# Side-chain swaps in a minibinder against a bacterial carrier domain-containing protein

The target was a carrier domain-containing protein from bacteria.

Target sequence: MIPGDQQILEQVQKIIAEVLRIPQDQVTPDSQLGEDLGGESLDFVDLQFGLETDYGVEFYQGGTLDKLAEVLAPQKLEENELLSSLGAAILQARMPEVDPARLQQGQPAAGIESFYTPRTWVRVIKEILSARPRACPKCGSDQLKVVRPSVLLCQACRNEVNCPTGEECLEAWAKNIAGALQGSHKT

Starting binder sequence: SEEAAQNRLDEALPYIKASENEEELDIGEETLIELSLIARDNGYDHLLKDVMKVRDILKEKRAEVRAQ

Computed backbone of the complex, before any changes:
Amino acid sequence: MIPGDQQILEQVQKIIAEVLRIPQDQVTPDSQLGEDLGGESLDFVDLQFGLETDYGVEFYQGGTLDKLAEVLAPQKLEENELLSSLGAAILQARMPEVDPARLQQGQPAAGIESFYTPRTWVRVIKEILSARPRACPKCGSDQLKVVRPSVLLCQACRNEVNCPTGEECLEAWAKNIAGALQGSHKT
Amino acid sequence: SEEAAQNRLDEALPYIKASENEEELDIGEETLIELSLIARDNGYDHLLKDVMKVRDILKEKRAEVRAQ
């Protein structure tokens, strides 16, 4: 059903190593793609394509901070290309794998994806897979098979089931967190 | 179309090879990202493979520029 954390972690490490053309044993669960391994923006895109294929999921396109800013508008997550207090708090909540000292107010707002680790992808992949329906909404069959990213085909009635994308999962997460943070700040 | 995207890749290659600074390489990288998304979204598997070959050249150029 949903693969275990270790199984996903090993596959993520494998794909990163293949994309970066480095030995797999150099990719630890906490290795940051850009900061530790020298990955560039196109490497990030390439490895996410591989993971999308492997797990039948879709990740959001564009930067994490930009997508969060869209959801949380009109609140600003950055000021003059630096993280605002809210931007720092949101990113620290979204990226528990990253040392919070790197996600403080006044730190650069660009390049957040360079901090992604294999553990980050494990969490995101499990988030997306956990949001999927367990049964066909049309006939109730549990015989669902991935036929393309974010699409399941019911084997009983052949209904195609659109599943939440990574973007939709991030948006839902951000709305829950925004409610909690805004209530705490009384503003 | 796939042909139009391939032509854009063919034009990007000499630009990337002629790049002498980070700014020029960043422009080339943006083009490759755009072409990779077009290739993925339309199932142009051969184009995607070619885009990734050009990425390797861009990485070599960036390493050269940074070594200066």

All structures and binding outcomes described here were computed rather than measured.

## R40I

The predicted interaction of the R40I candidate lost strength against the running best, the starting design. In binder helix 2, R40 had packed against target F49 and formed a salt bridge with target E52. Isoleucine is shorter and uncharged, so it cannot make that bridge, and the candidate could not be placed reliably.

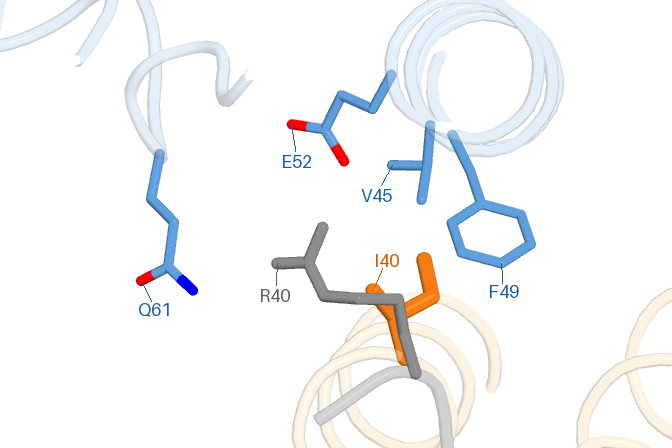
R40I beside target V45, F49, E52 and Q61, with the old side chain gray, the new one orange and target residues blue. The close-ups each come from a single predicted structure, whose polar contacts are dashed; the text follows the consensus of the predictions, so the two can differ.

## L37A

Our model estimated that L37A diminished binding. L37, also in helix 2, had rested against target F49, whereas the alanine candidate had no dependable pose. A methyl group probably covered too little of the aromatic ring.

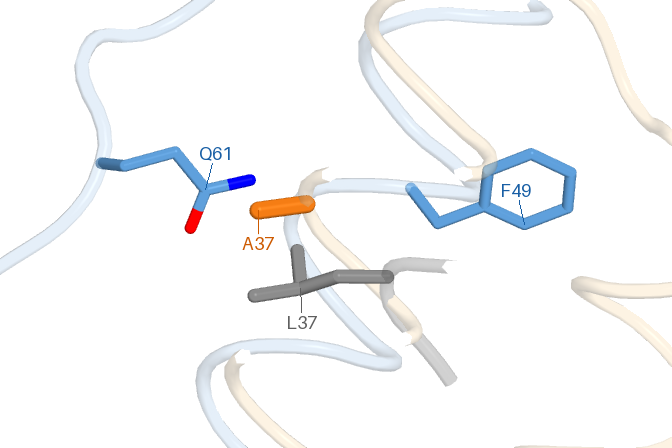
L37A with target F49 and Q61.

## R40K

Following R40K, the binder was expected to hold the target less tightly. Lysine kept the positive charge, but its binding mode was uncertain. Together with R40I, this suggested that reaching target E52 while lying against F49 called for arginine's length and flat guanidinium group.

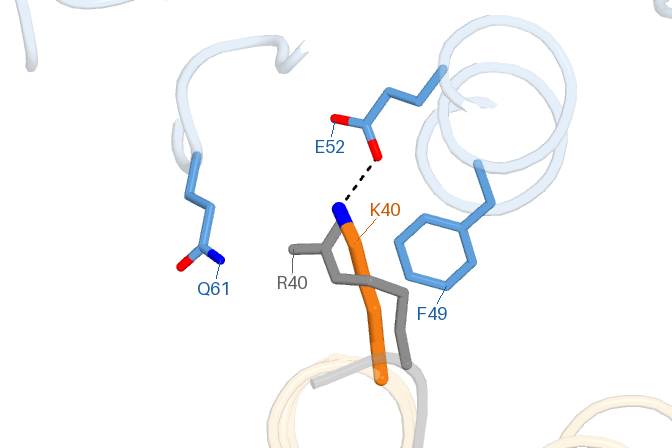
R40K near target F49, E52 and Q61.

## I33D

I33D appeared to leave predicted affinity lower. I33 in helix 2 had contacted target L42 and V45, and no trustworthy pose emerged with aspartate. Burying a charge against these nonpolar side chains was probably costly.

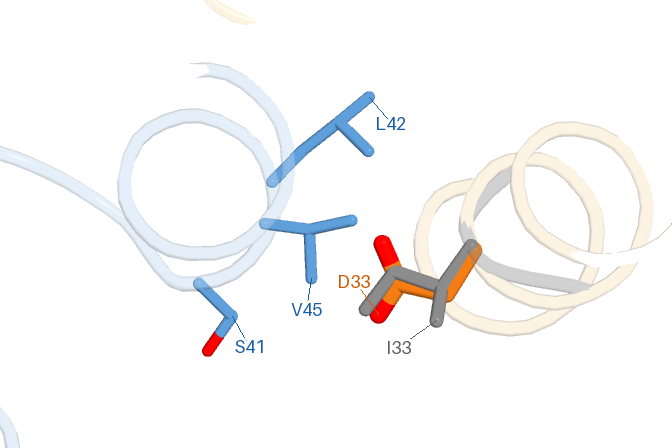
I33D laid onto the earlier design's pose, with target S41, L42 and V45.

## E29D

The modelled interaction of the E29D candidate was weaker than that of the running best. E29 in helix 2 had hydrogen-bonded to the backbone of target L42, despite the like charge of target E40 nearby. With aspartate the placement became unreliable, perhaps because the shorter side chain could not reach that backbone.

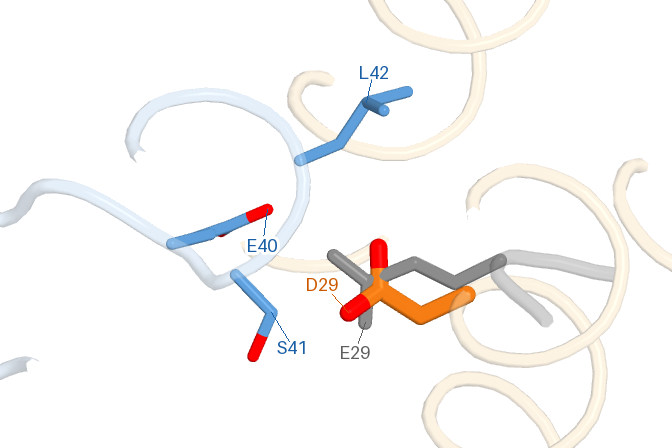
E29D beside target E40, S41 and L42.

## L37Y

Our model estimated that L37Y greatly boosted binding. Leucine had packed only on target F49, while tyrosine also reached V45 and Q61. Its broad ring and polar tip plausibly suited a nonpolar patch bordered by glutamine. This candidate became the running best.

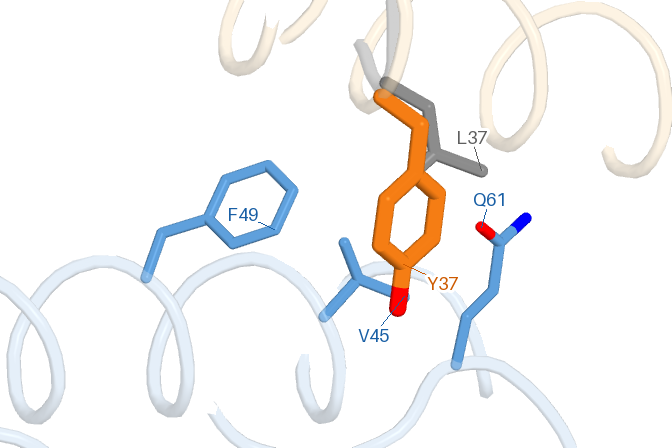
L37Y with target V45, F49 and Q61.

## Y37R

After Y37R, the binder was predicted to bind far less tightly. Tyrosine had spanned target V45, F49 and Q61, but arginine gave no credible pose. A flexible, charged side chain was apparently a poor substitute for the ring, and Y37 stayed.

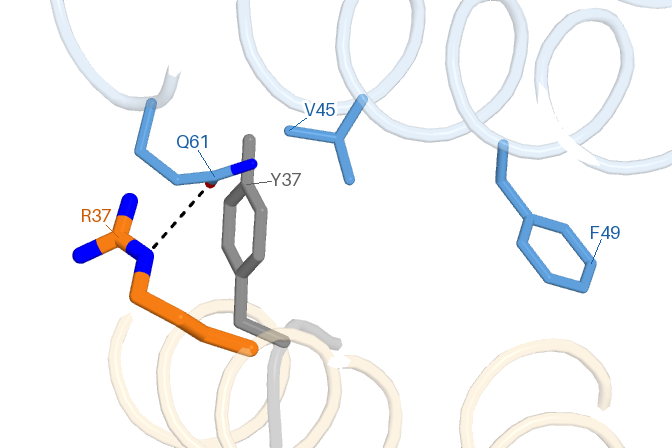
Y37R near target V45, F49 and Q61.

## D56E

It seemed that D56E lowered computed affinity. D56 in binder helix 3 had formed a salt bridge with target R21, whereas glutamate held no stable contact. Binder R66 gained a bridge to target E40, evidently without compensating. The pairing with R21 probably depended on length as well as charge.

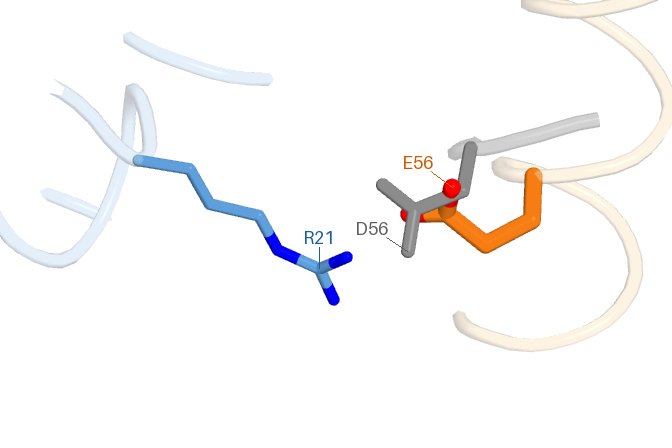
D56E and target R21.

## K59L

The K59L candidate lost much predicted strength against the running best. K59 in helix 3 had formed a salt bridge with target D43, which leucine only grazed. Binder R55 also lost its bridge to D43, binder M52 traded packing on target D46 for F49, and binder R66 paired with target E40. Depriving D43 of positive partners was the likely cost.

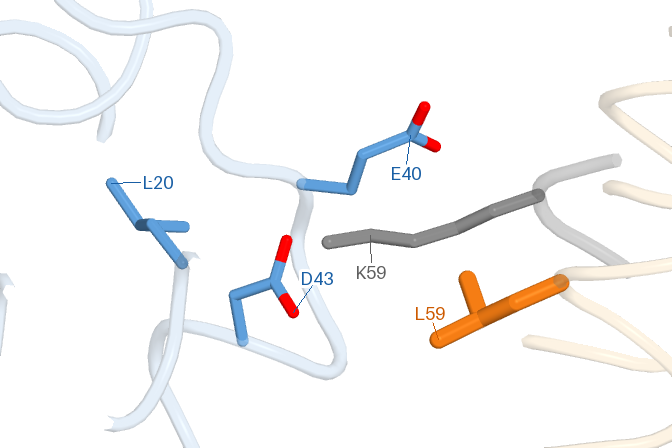
K59L with target L20, E40 and D43.

## S36A

Our model estimated that S36A improved binding. In the running best, this helix 2 serine had only brushed target L42, V45 and F49, while alanine packed against F49. Alanine favors helices and brings no hydroxyl to a nonpolar surface, and either property may have helped. The swap joined L37Y in the running best.

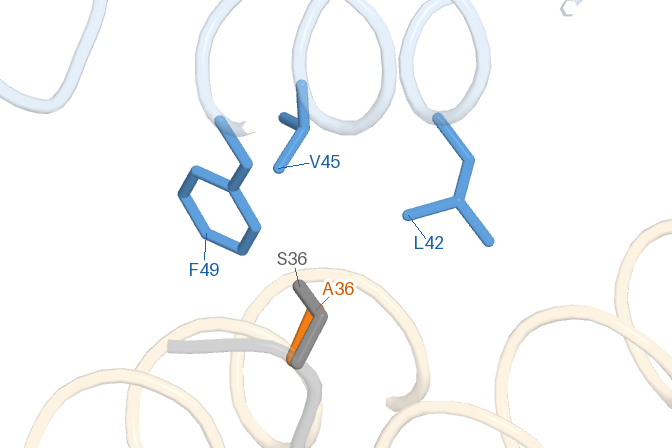
S36A beside target L42, V45 and F49.

## Y37L

Following Y37L, much looser binding was expected. The restored leucine kept contact with target F49 but gave up V45 and Q61, although binder E29 gained a hydrogen bond to the backbone of target L42. Tyrosine's wider coverage therefore seemed to matter with A36 present too, and it was retained.

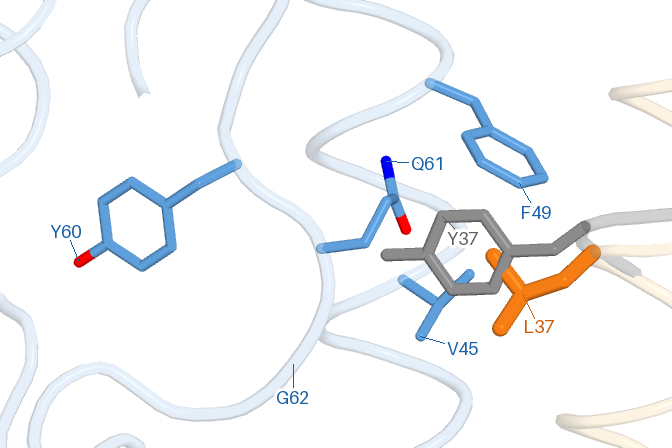
Y37L among target V45, F49, Y60, Q61 and G62.

## R55K

R55K appeared to leave predicted affinity higher. R55 in helix 3 had packed on target L42 and bridged to D43 and D46, but lay close to the positively charged target R21. Lysine kept the favorable contacts, added packing on D43 and no longer crowded R21, which probably eased repulsion. Binder E29 also gained its hydrogen bond to the target L42 backbone. The running best now carried S36A/L37Y/R55K.

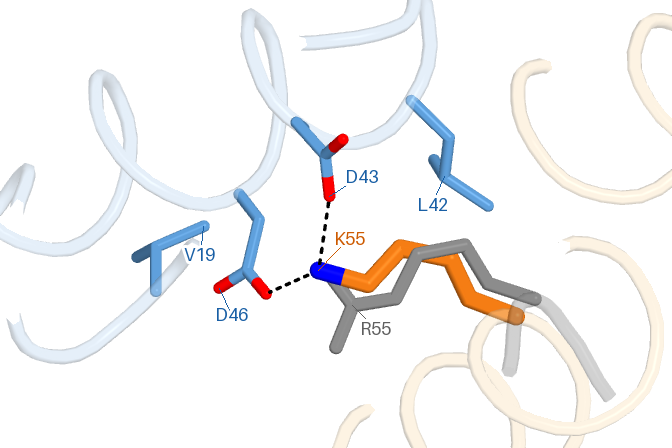
R55K with target V19, L42, D43 and D46.

## L32W

The computed interaction of the L32W candidate fell below that of the running best. L32 in helix 2 had packed on target L42, and tryptophan added V45. Binder M52 and L58 also gained packing on target F49 and L42, respectively. However, binder E29 lost its packing on target S41 and its hydrogen bonds to the S41 and L42 backbone. The bulky ring may have displaced a polar anchor worth more than the added packing.

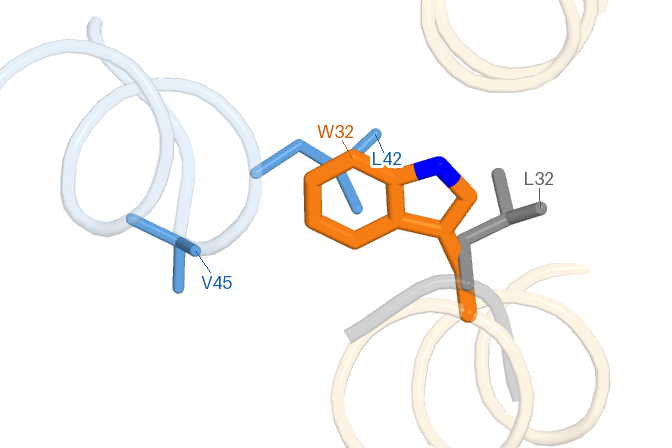
L32W near target L42 and V45.

## A36V

Our model estimated that A36V sharply diminished binding. In the running best, A36 only skimmed target L42, V45 and F49. Valine packed on F49, but binder L48, M52 and K55 lost their packing on target F49, L42 and D43, respectively. The branched side chain may have acted as a wedge, holding helix 3 away from the target.

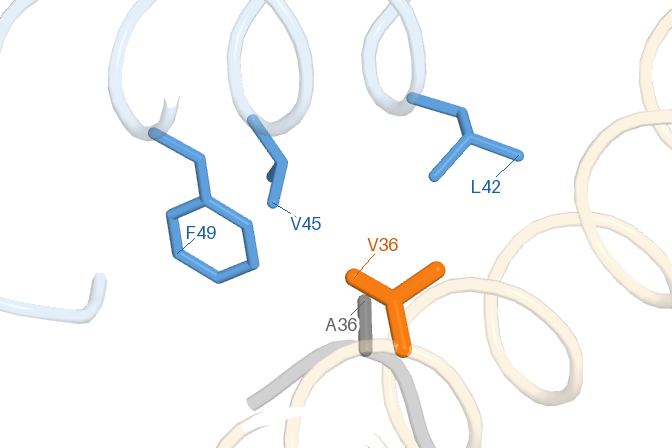
A36V with target L42, V45 and F49.

## Y37I

With Y37I, the binder was predicted to bind less tightly. Where tyrosine had packed on target V45, F49 and Q61, isoleucine made only glancing contact with the latter two. Binder K55 also lost its packing on target D43. Like leucine, isoleucine seemed too small to span the patch.

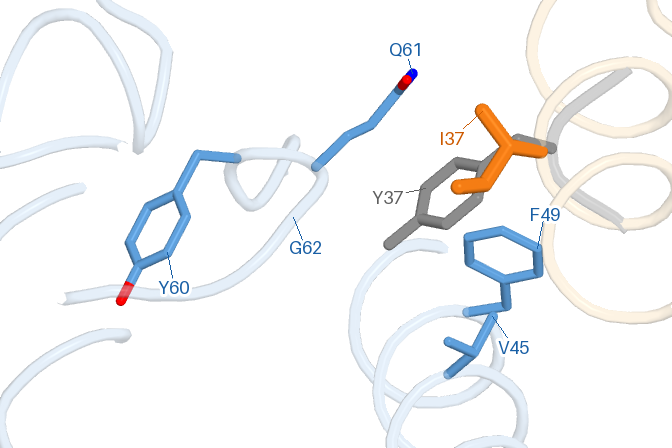
Y37I among target V45, F49, Y60, Q61 and G62.

## E29Y

It seemed that E29Y left modelled affinity far lower. Tyrosine kept glutamate's hydrogen bonds to the backbone of target S41 and L42 and its packing on L42, and replaced the like-charge approach to target E40 with a hydrogen bond. Yet it no longer packed on S41, binder I33 lost target S41 and V45, and binder K55 lost its packing on target D43. The ring may have unsettled its neighbors, though the contacts only partly explained so large a drop.

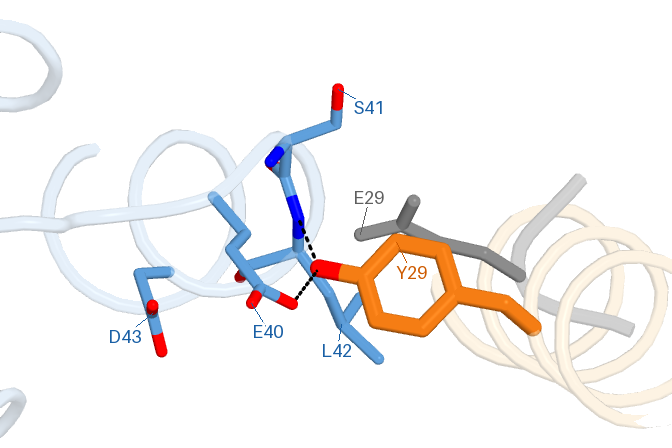
E29Y beside target E40, S41, L42 and D43.

## Resulting design

The best design overall carried S36A/L37Y/R55K. It was predicted to bind far better than the starting design, and its interface was modelled with confidence.

Final binder sequence: SEEAAQNRLDEALPYIKASENEEELDIGEETLIELAYIARDNGYDHLLKDVMKVKDILKEKRAEVRAQ

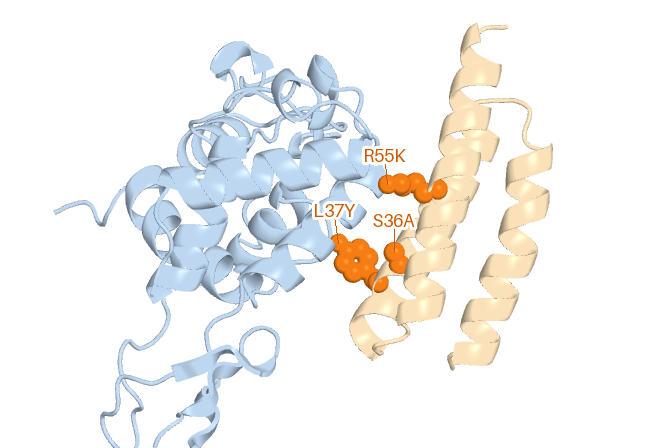
The whole final complex, with the target pale blue, the binder pale orange and the side chains that differ from the start as orange spheres.

## What the predictions favored

The predictions favored nonpolar cover for target L42, V45 and F49, supplied by binder L32, I33, Y37, L48 and M52, although L48 and M52 were never varied. Position 37 gave the largest gain, with tyrosine reaching across to target Q61, and alanine, leucine, isoleucine and arginine all fared worse there. Position 36 did best with a small, nonpolar alanine.

Around this patch, the predictions favored charged side chains of particular lengths. These were binder R40 for target E52, K55 for target D43 and D46, K59 for target D43, and D56 for target R21. Binder R62, also never varied, paired with target E40. Position 29 did best with glutamate, which hydrogen-bonded to the backbone of target S41 and L42.

The predictions argued against charge at binder positions 33 and 37, extra bulk at 29, 32 and 36, and nonpolar replacements at 40 and 59. Swaps that preserved charge still needed individual testing, since lysine was preferred to arginine at 55 but not at 40, and exchanging the acids was unfavorable at both 29 and 56.